Student: The target is VapC, a bacterial ribonuclease, and the binder is a 63-residue minibinder.

Target sequence: MYLLDTNVVSDVERRLPKPTAWLASVDPASVNLSVITLGEIERGIVELRKVDSGKATRLDLWLRELRRDNADRILAITEEVALVWGRITAGRTRGSADTLIAATALVHDLILVTRNVADFEGTGVTVLNPWEI

Starting binder sequence: LEELKRELKEEFDEFSEAFRERVREYAERYGPEAAAGVAYLAWALQRRMRRAFDEFMDELDEL

Predicted starting complex, target first:
Amino acid sequence: MYLLDTNVVSDVERRLPKPTAWLASVDPASVNLSVITLGEIERGIVELRKVDSGKATRLDLWLRELRRDNADRILAITEEVALVWGRITAGRTRGSADTLIAATALVHDLILVTRNVADFEGTGVTVLNPWEI
Amino acid sequence: LEELKRELKEEFDEFSEAFRERVREYAERYGPEAAAGVAYLAWALQRRMRRAFDEFMDELDEL
């Protein structure tokens, strides 16, 4: 079972070959998303609207379709996730969106799919880089 | 009803795997760059098929 980080979702939206081929090769029911990823994409859409409102509108429609098609596999930040997040960020720079996604993967025993493997060192999360398979 | 649901789920899962296998074969033959568009569309279709199938199964539970 997998959890996608935000950059992988964006890479697939852009149809980049390797992450898209990997995602096409796995059962959609095995793929989860974090509410944090939805928030990060929404933030990017809001910023993009200032520069290219047409593209921002297309991405907004794409995000709505993604949410609809994956509604039962969008994982919330629960109390348990928040506690794990506190543990993995203790004694370090304050946590970021990346560490909340890592905590979600740990709670649900998911493989985190990311190209930025180094960003998750020391968290204990299992990672897979679709660019390197 | 439960046996029907189980049988239909098995058929759907088998079809879905065969579908992914065919797309994988295409990407292996022509490379991921040439297959990127097909792979994206295949992924998008599989999402929609999974969602539609799950809705059907939920509707069966309401009978």
């Amino acid at each position: 079972m997998y959890l996608l980080d935000t950059n992988v979702v964006s890479d697939v939206e852009r149809r980049l070959p390797k992450p898209t081929a990997w995602l096409a090769s796995v059962d959609p029911a095995s793929v989860n998303l974090s509410v944090i990823t939805l928030g990060e994409i929404e933030r990017g859409i809001v910023e993009l609207r200032k520069v290219d409102s047409g593209k921002a509108t297309r991405l907004d429609l794409w995000l709505r379709e993604l949410r609809r098609d994956n509604a039962d596999r969008i994982l919330a930040i629960t109390e348990e996730v928040a506690l794990v997040w506190g543990r993995i960020t203790a004694g370090r720079t304050r946590g970021s969106a990346d560490t909340l996604i890592a905590a979600t993967a740990l709670v649900h025993d998911l493989i985190l799919v990311t190209r930025n493997v180094a960003d998750f060192e020391g968290t204990g999360v299992t990672v897979l880089n679709p660019w390197e398979i | 009803l439960e046996e029907l649901k189980r049988e239909l789920k098995e058929e759907f899962d088998e079809f879905s795997e065969a579908f992914r296998e065919r797309v994988r074969e295409y990407a292996e033959r022509y490379g991921p760059e040439a297959a990127a568009g097909v792979a994206y569309l295949a992924w998008a279709l599989q999402r929609r098929m999974r969602r539609a199938f799950d809705e059907f199964m939920d509707e069966l539970d309401e009978l």

Where do they meet?

Tutor: The site spans the target's helices and loops from Val12 to Val31 and from Trp62 to Arg73, mixing nonpolar and charged residues. The binder faces it mainly with its second helix. Every structure and binding verdict here comes from computation, not experiment. Each round mutates the parent sequence, meaning the best binder so far.

Student: Would Glu33→Met, Ala39→Ile and Gln46→Trp tighten or loosen the grip on the target?

Tutor: Loosen it, by prediction. In the parent, Glu33 rests on target Pro17, Ala39 rests on target Thr20, and Gln46 hydrogen-bonds to the backbone of target Ala24. The variant has no reliable placement. Added bulk may crowd the interface, but no single mutation can be blamed.

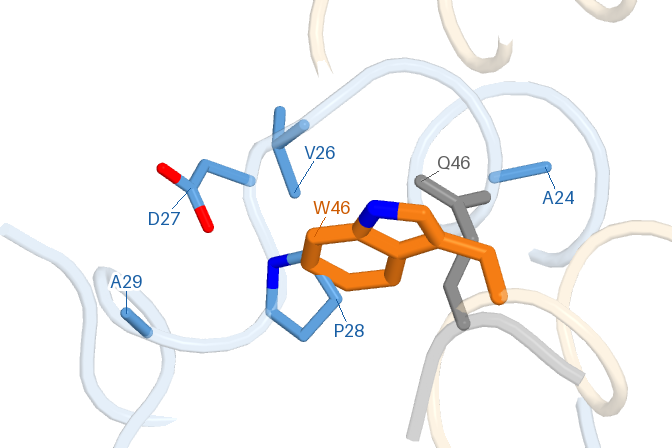
Gln46→Trp overlaid on the parent's pose near target Ala24 and Pro28, with the old side chain gray, the new orange and target residues blue. These views use one predicted model apiece and draw its polar contacts as dashes; the description keeps to bonds found in a majority of the models.

Student: Which direction does binding move with Arg47→Phe?

Tutor: Downward, in the model. Binder Arg47 forms a salt bridge with target Asp69. Phenylalanine cannot pair with that charge, which may explain why this variant finds no convincing pose.

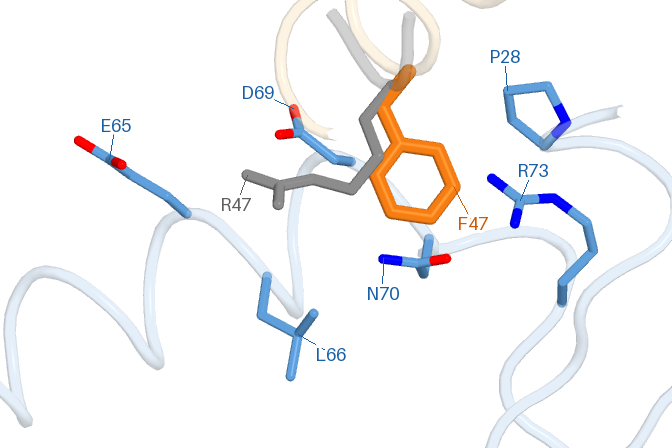
Arg47→Phe near target Leu66, Asp69 and Asn70.

Student: Does the variant with Arg24→Asn, Ala36→Arg and Gln46→Met show enhanced affinity?

Tutor: No, predicted affinity is greatly diminished. The parent's Arg24 only grazes target Ser25, while its Ala36 sits against target Pro17. Arginine may be too long for position 36, and methionine lacks Gln46's hydrogen-bonding amide, but the variant's pose is too uncertain to tell.

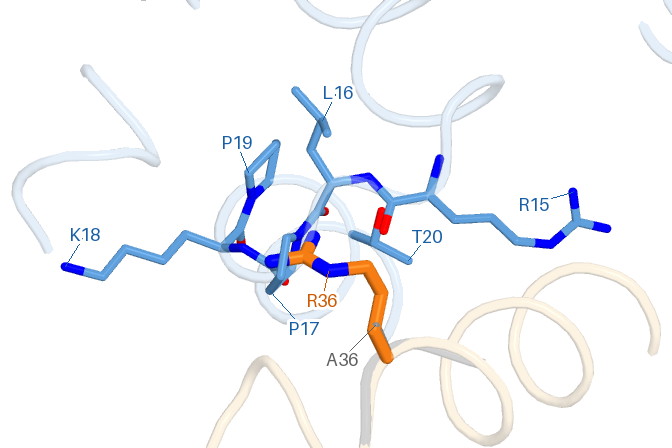
Ala36→Arg overlaid on the parent's pose near target Arg15, Pro17 and Thr20.

Student: Rank Arg20→Lys, Gln46→Val and Arg47→Trp together against the parent sequence: which binds more strongly?

Tutor: The parent, by a wide computed margin. Its Arg20 lies along target Ser25, Val26 and Asp27. The variant shortens that side chain and removes the groups bonding to target Ala24 and Asp69. Any of these could explain its unresolved position.

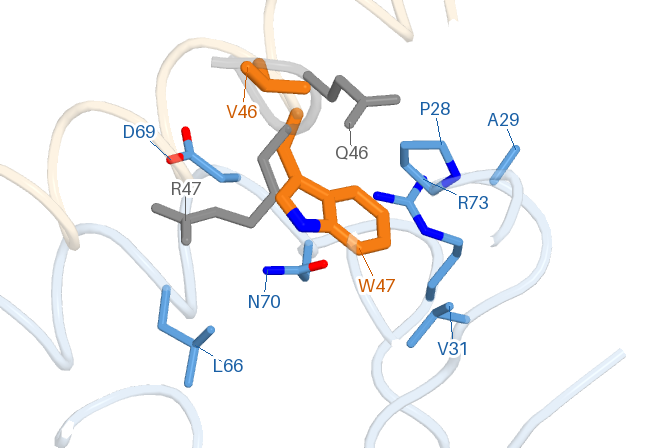
Arg47→Trp and Gln46→Val near target Pro28, Asp69 and Asn70.

Student: What does Ala36→Val do to binding?

Tutor: It strengthens predicted binding and enters the parent sequence. Alanine meets only target Pro17, whereas valine also reaches target Arg15 and Thr20. Its small branched side chain probably fills spare room there.

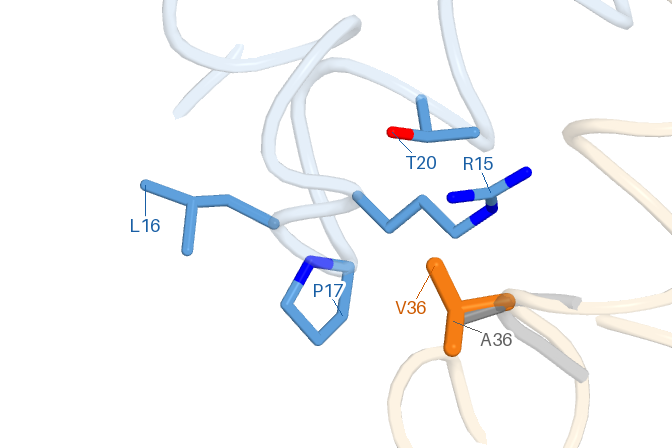
Ala36→Val beside target Arg15, Pro17 and Thr20.

Student: Should Arg50→Gln be considered a gain-of-binding mutation?

Tutor: No, it is predicted to lose binding heavily. Binder Arg50 leans on target Ala29, while glutamine keeps no lasting contact, perhaps because it is shorter. Binder Trp43 also loses touch with target Leu66.

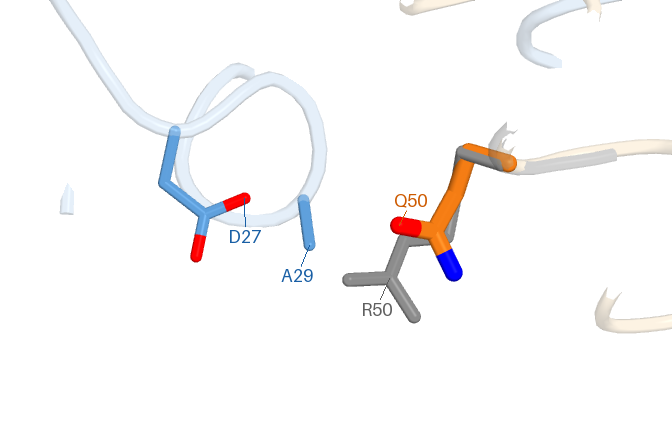
Arg50→Gln near target Asp27 and Ala29.

Student: Would Arg48→Ser tighten or loosen the grip?

Tutor: Neither, the model suggests, so the parent stays. Both side chains merely brush target Asp69, so there seems little to lose.

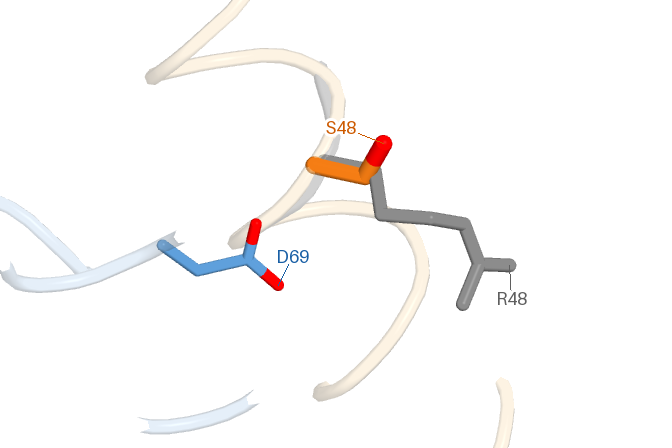
Arg48→Ser near target Asp69.

Student: Which way does binding move with Ala39→Val, Tyr40→Ser and Arg47→Leu?

Tutor: Sharply downward, by prediction. Binder Tyr40 covers target Val12, Arg15 and Thr20 and hydrogen-bonds to target Trp62. Serine is probably too small to substitute, leucine cannot form a salt bridge with target Asp69, and valine adds bulk beside target Thr20. No dependable pose emerges, and these effects cannot be separated.

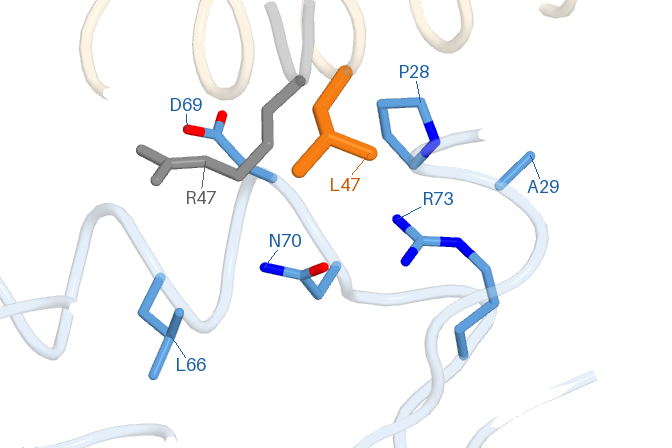
Arg47→Leu near target Leu66 and Asp69.

Student: Do Arg20→Lys, Tyr40→Arg and Arg47→Glu enhance affinity?

Tutor: No, modelled affinity is much diminished. The variant cannot be placed with confidence, but the parent's geometry suggests repulsion: Arg40 would face target Arg15, and Glu47 would face target Asp69. Lysine may also fit less well against target Ser25 to Asp27.

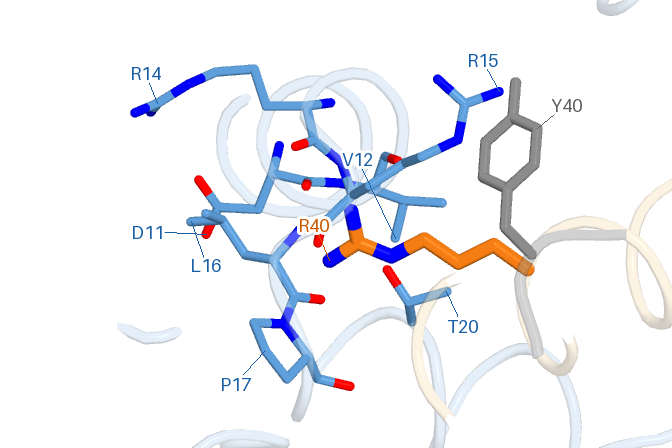
Tyr40→Arg overlaid on the parent's pose near target Val12, Arg15 and Thr20.

Student: Rank Arg20→Met against the parent: which binds more strongly?

Tutor: The parent is predicted to be far stronger. Replacing the arginine that lies along target Ser25, Val26 and Asp27 is enough to leave the pose unsettled. Its length or its positive charge near target Asp27 may matter, although no salt bridge appears.

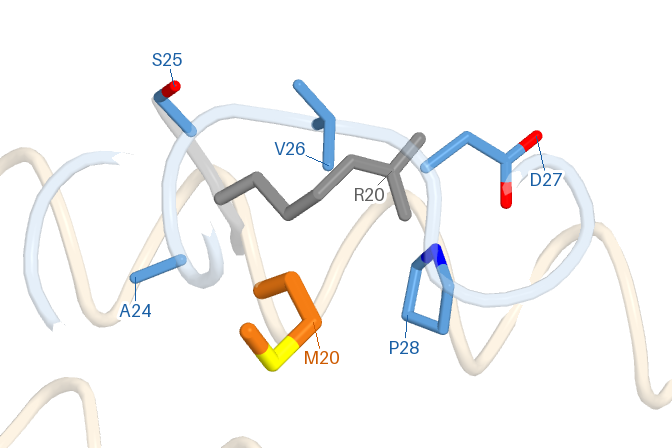
Arg20→Met near target Ser25, Val26 and Asp27.

Student: What do Gly37→Glu, Trp43→Ala and Ala44→Arg do to binding?

Tutor: They strengthen it in the model, and all carry forward. Binder positions 37 and 44, previously without stable contacts, now form salt bridges with target Arg15 and Glu65, respectively. Ala43 keeps tryptophan's contacts with target Leu23 and Ala24 but gives up Val12, Trp62 and Leu66. Target Asp69 also switches its salt bridge from binder Arg47 to Arg48. The new charge pairs may outweigh the lost packing, though no mutation is tested alone.

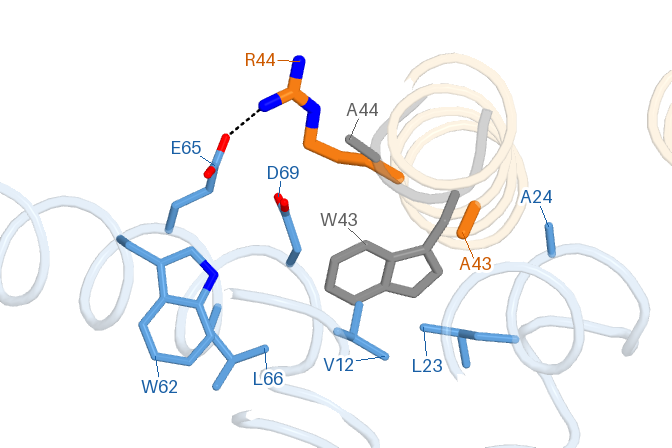
Trp43→Ala and Ala44→Arg near target Leu23, Trp62 and Glu65.

Student: Does combining Arg47→Phe, Arg48→Ser and Asp58→Arg give a gain-of-binding variant?

Tutor: Yes, it gains predicted binding and becomes the parent sequence. The outgoing Arg47 hydrogen-bonds to target Asn70 and the target backbone at Pro28 and Val31, but sits near the target's positive Arg73. Phenylalanine instead nestles among target Leu23, Pro28, Val31 and Asn70. Arg58 adds a salt bridge to target Asp72, while Ser48 surrenders those to target Glu65 and Asp69.

Arg47→Phe alone fares worse in the starting binder, so context seems to matter. Here the arginine has already lost its salt bridge, and removing binder Trp43 may have made room for the ring.

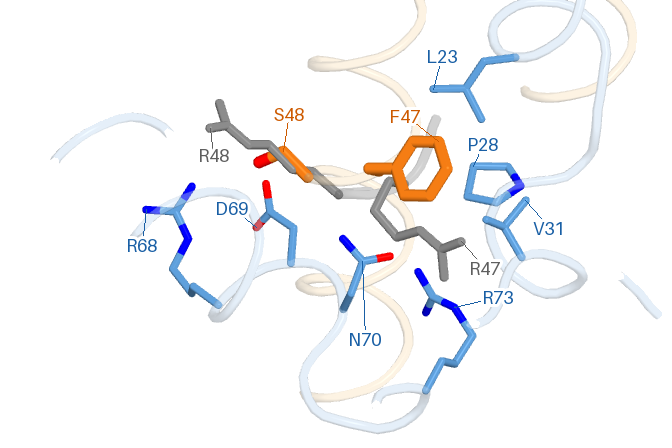
Arg47→Phe and Arg48→Ser near target Leu23, Pro28, Val31 and Asp69.

Student: Would Arg29→Lys tighten or loosen the grip?

Tutor: Neither, by prediction, and the parent is kept. Both residues are positive, and neither engages the target steadily from this spot on the binder's first helix.

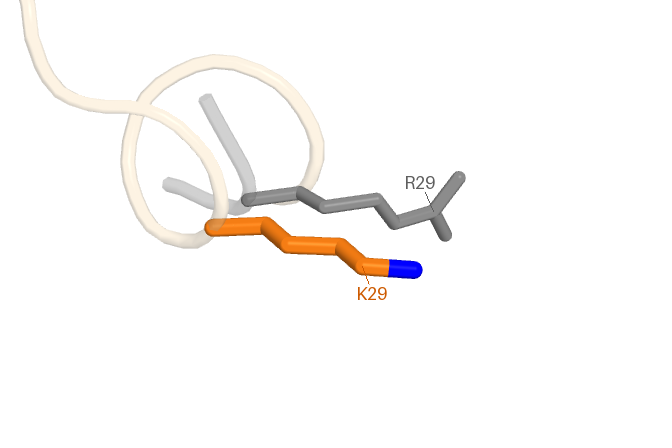
Arg29→Lys, with no target residue close enough to draw.

Student: Which direction does binding move with Glu37→Gln, Phe47→Gln and Ser48→Asn?

Tutor: Steeply downward, in the model. Gln37 reduces the salt bridge with target Arg15 to a hydrogen bond. Gln47 hydrogen-bonds to target Asn70 but abandons the ring's nonpolar contacts, and Asn48 only skims target Arg68 and Asp69. Hydrogen bonds apparently cannot repay the lost charge pairing and packing.

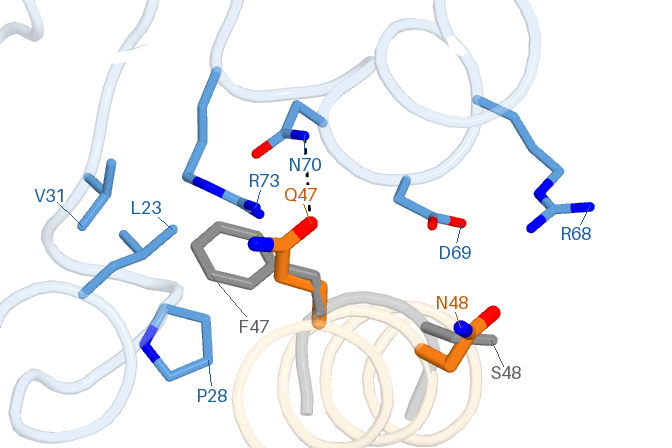
Phe47→Gln and Ser48→Asn near target Pro28, Asp69 and Asn70.

Student: Does the variant with Arg24→Lys, Tyr40→Val and Phe47→Leu show enhanced affinity?

Tutor: No, expected affinity is severely diminished. Binder Arg24 hardly meets target Ser25, so the lost rings are likelier causes. Smaller side chains may underfill the patches around target Val12 and Leu23, though there is no trustworthy pose to confirm it.

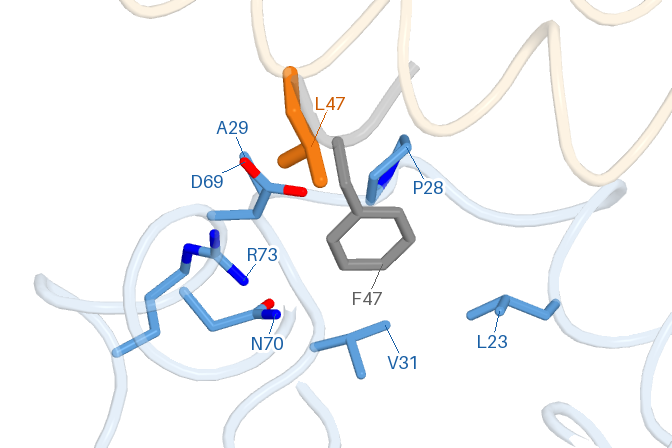
Phe47→Leu near target Leu23, Pro28 and Val31.

Student: Rank Tyr40→Phe, Arg50→Val and Arg58→Gln together against the parent: which is stronger?

Tutor: The parent, by a large predicted margin. Phe40 preserves the packing against target Val12, Arg15 and Thr20. However, Val50 keeps target Pro28 while losing Ala29, Gln58 lets go of target Asp72, and binder Arg44 loses its salt bridge to target Glu65. That points toward the arginine replacements without clearing Phe40.

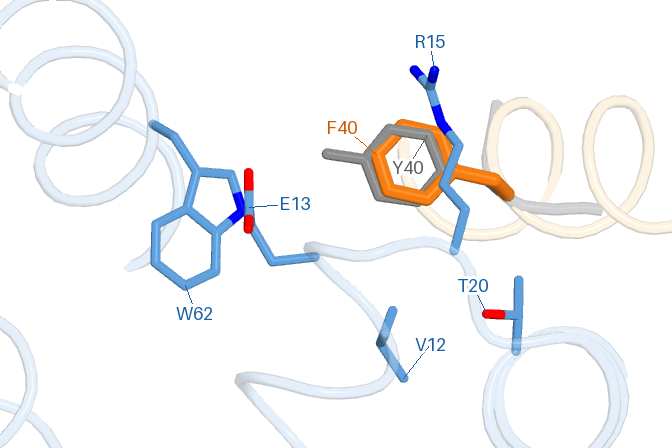
Tyr40→Phe near target Val12, Arg15 and Thr20.

Student: What does Ala27→Val do to binding?

Tutor: It strengthens computed binding and is kept. Alanine, on the binder's first helix, has no persistent target contact, and valine just grazes target Ala21. So light a touch does not explain the gain.

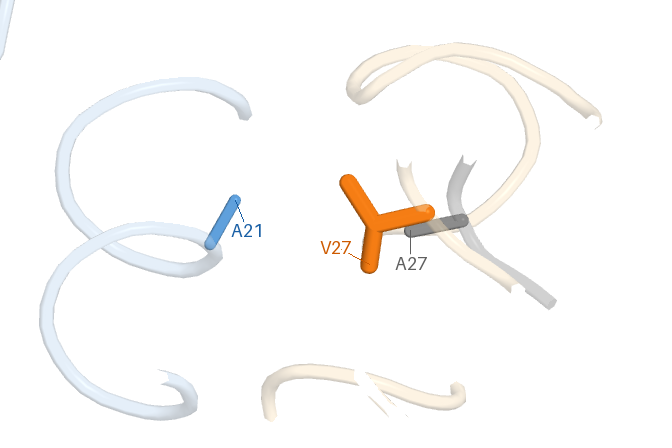
Ala27→Val near target Ala21.

Student: Which design is best overall?

Tutor: This one, predicted to bind far better than the start, with a confidently modelled interface. It carries Ala27→Val, Ala36→Val, Gly37→Glu, Trp43→Ala, Ala44→Arg, Arg47→Phe, Arg48→Ser and Asp58→Arg.

Final binder sequence: LEELKRELKEEFDEFSEAFRERVREYVERYGPEAAVEVAYLAARLQFSMRRAFDEFMRELDEL

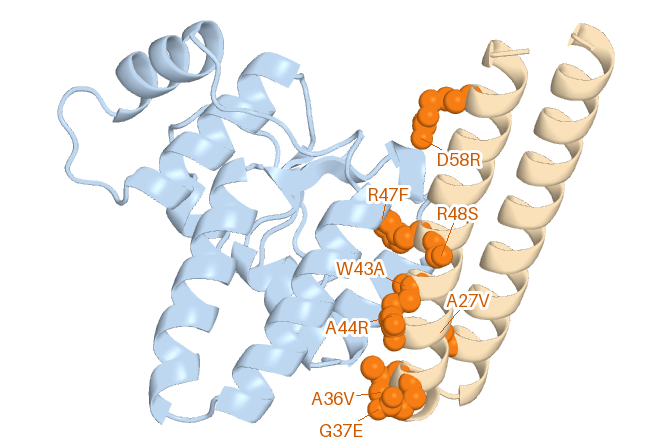
The final complex, with the target pale blue, the binder pale orange and side chains that differ from the start as orange spheres.

Student: What does this target want from a binder?

Tutor: The predictions favor a helix combining nonpolar packing with matched charges. For packing, they favor compact Val36 against target Pro17, an aromatic ring at 40 against target Val12, and, alongside small Ala43, Phe47 against target Leu23, Pro28 and Val31. For charge, binder Glu37, Arg44, Arg51 and Arg58 pair with target Arg15, Glu65, Asp69 and Asp72, respectively.

Single mutations support keeping the binder's long arginines at 20 and 50, beside target Ser25 to Ala29. Combined mutations suggest, less firmly, keeping Ala39 small and Gln46 able to hydrogen-bond. The predictions discourage bulky residues at 36, replacing the rings at 40 and 47 with smaller or polar side chains, and placing like charges opposite target Arg15 or Asp69.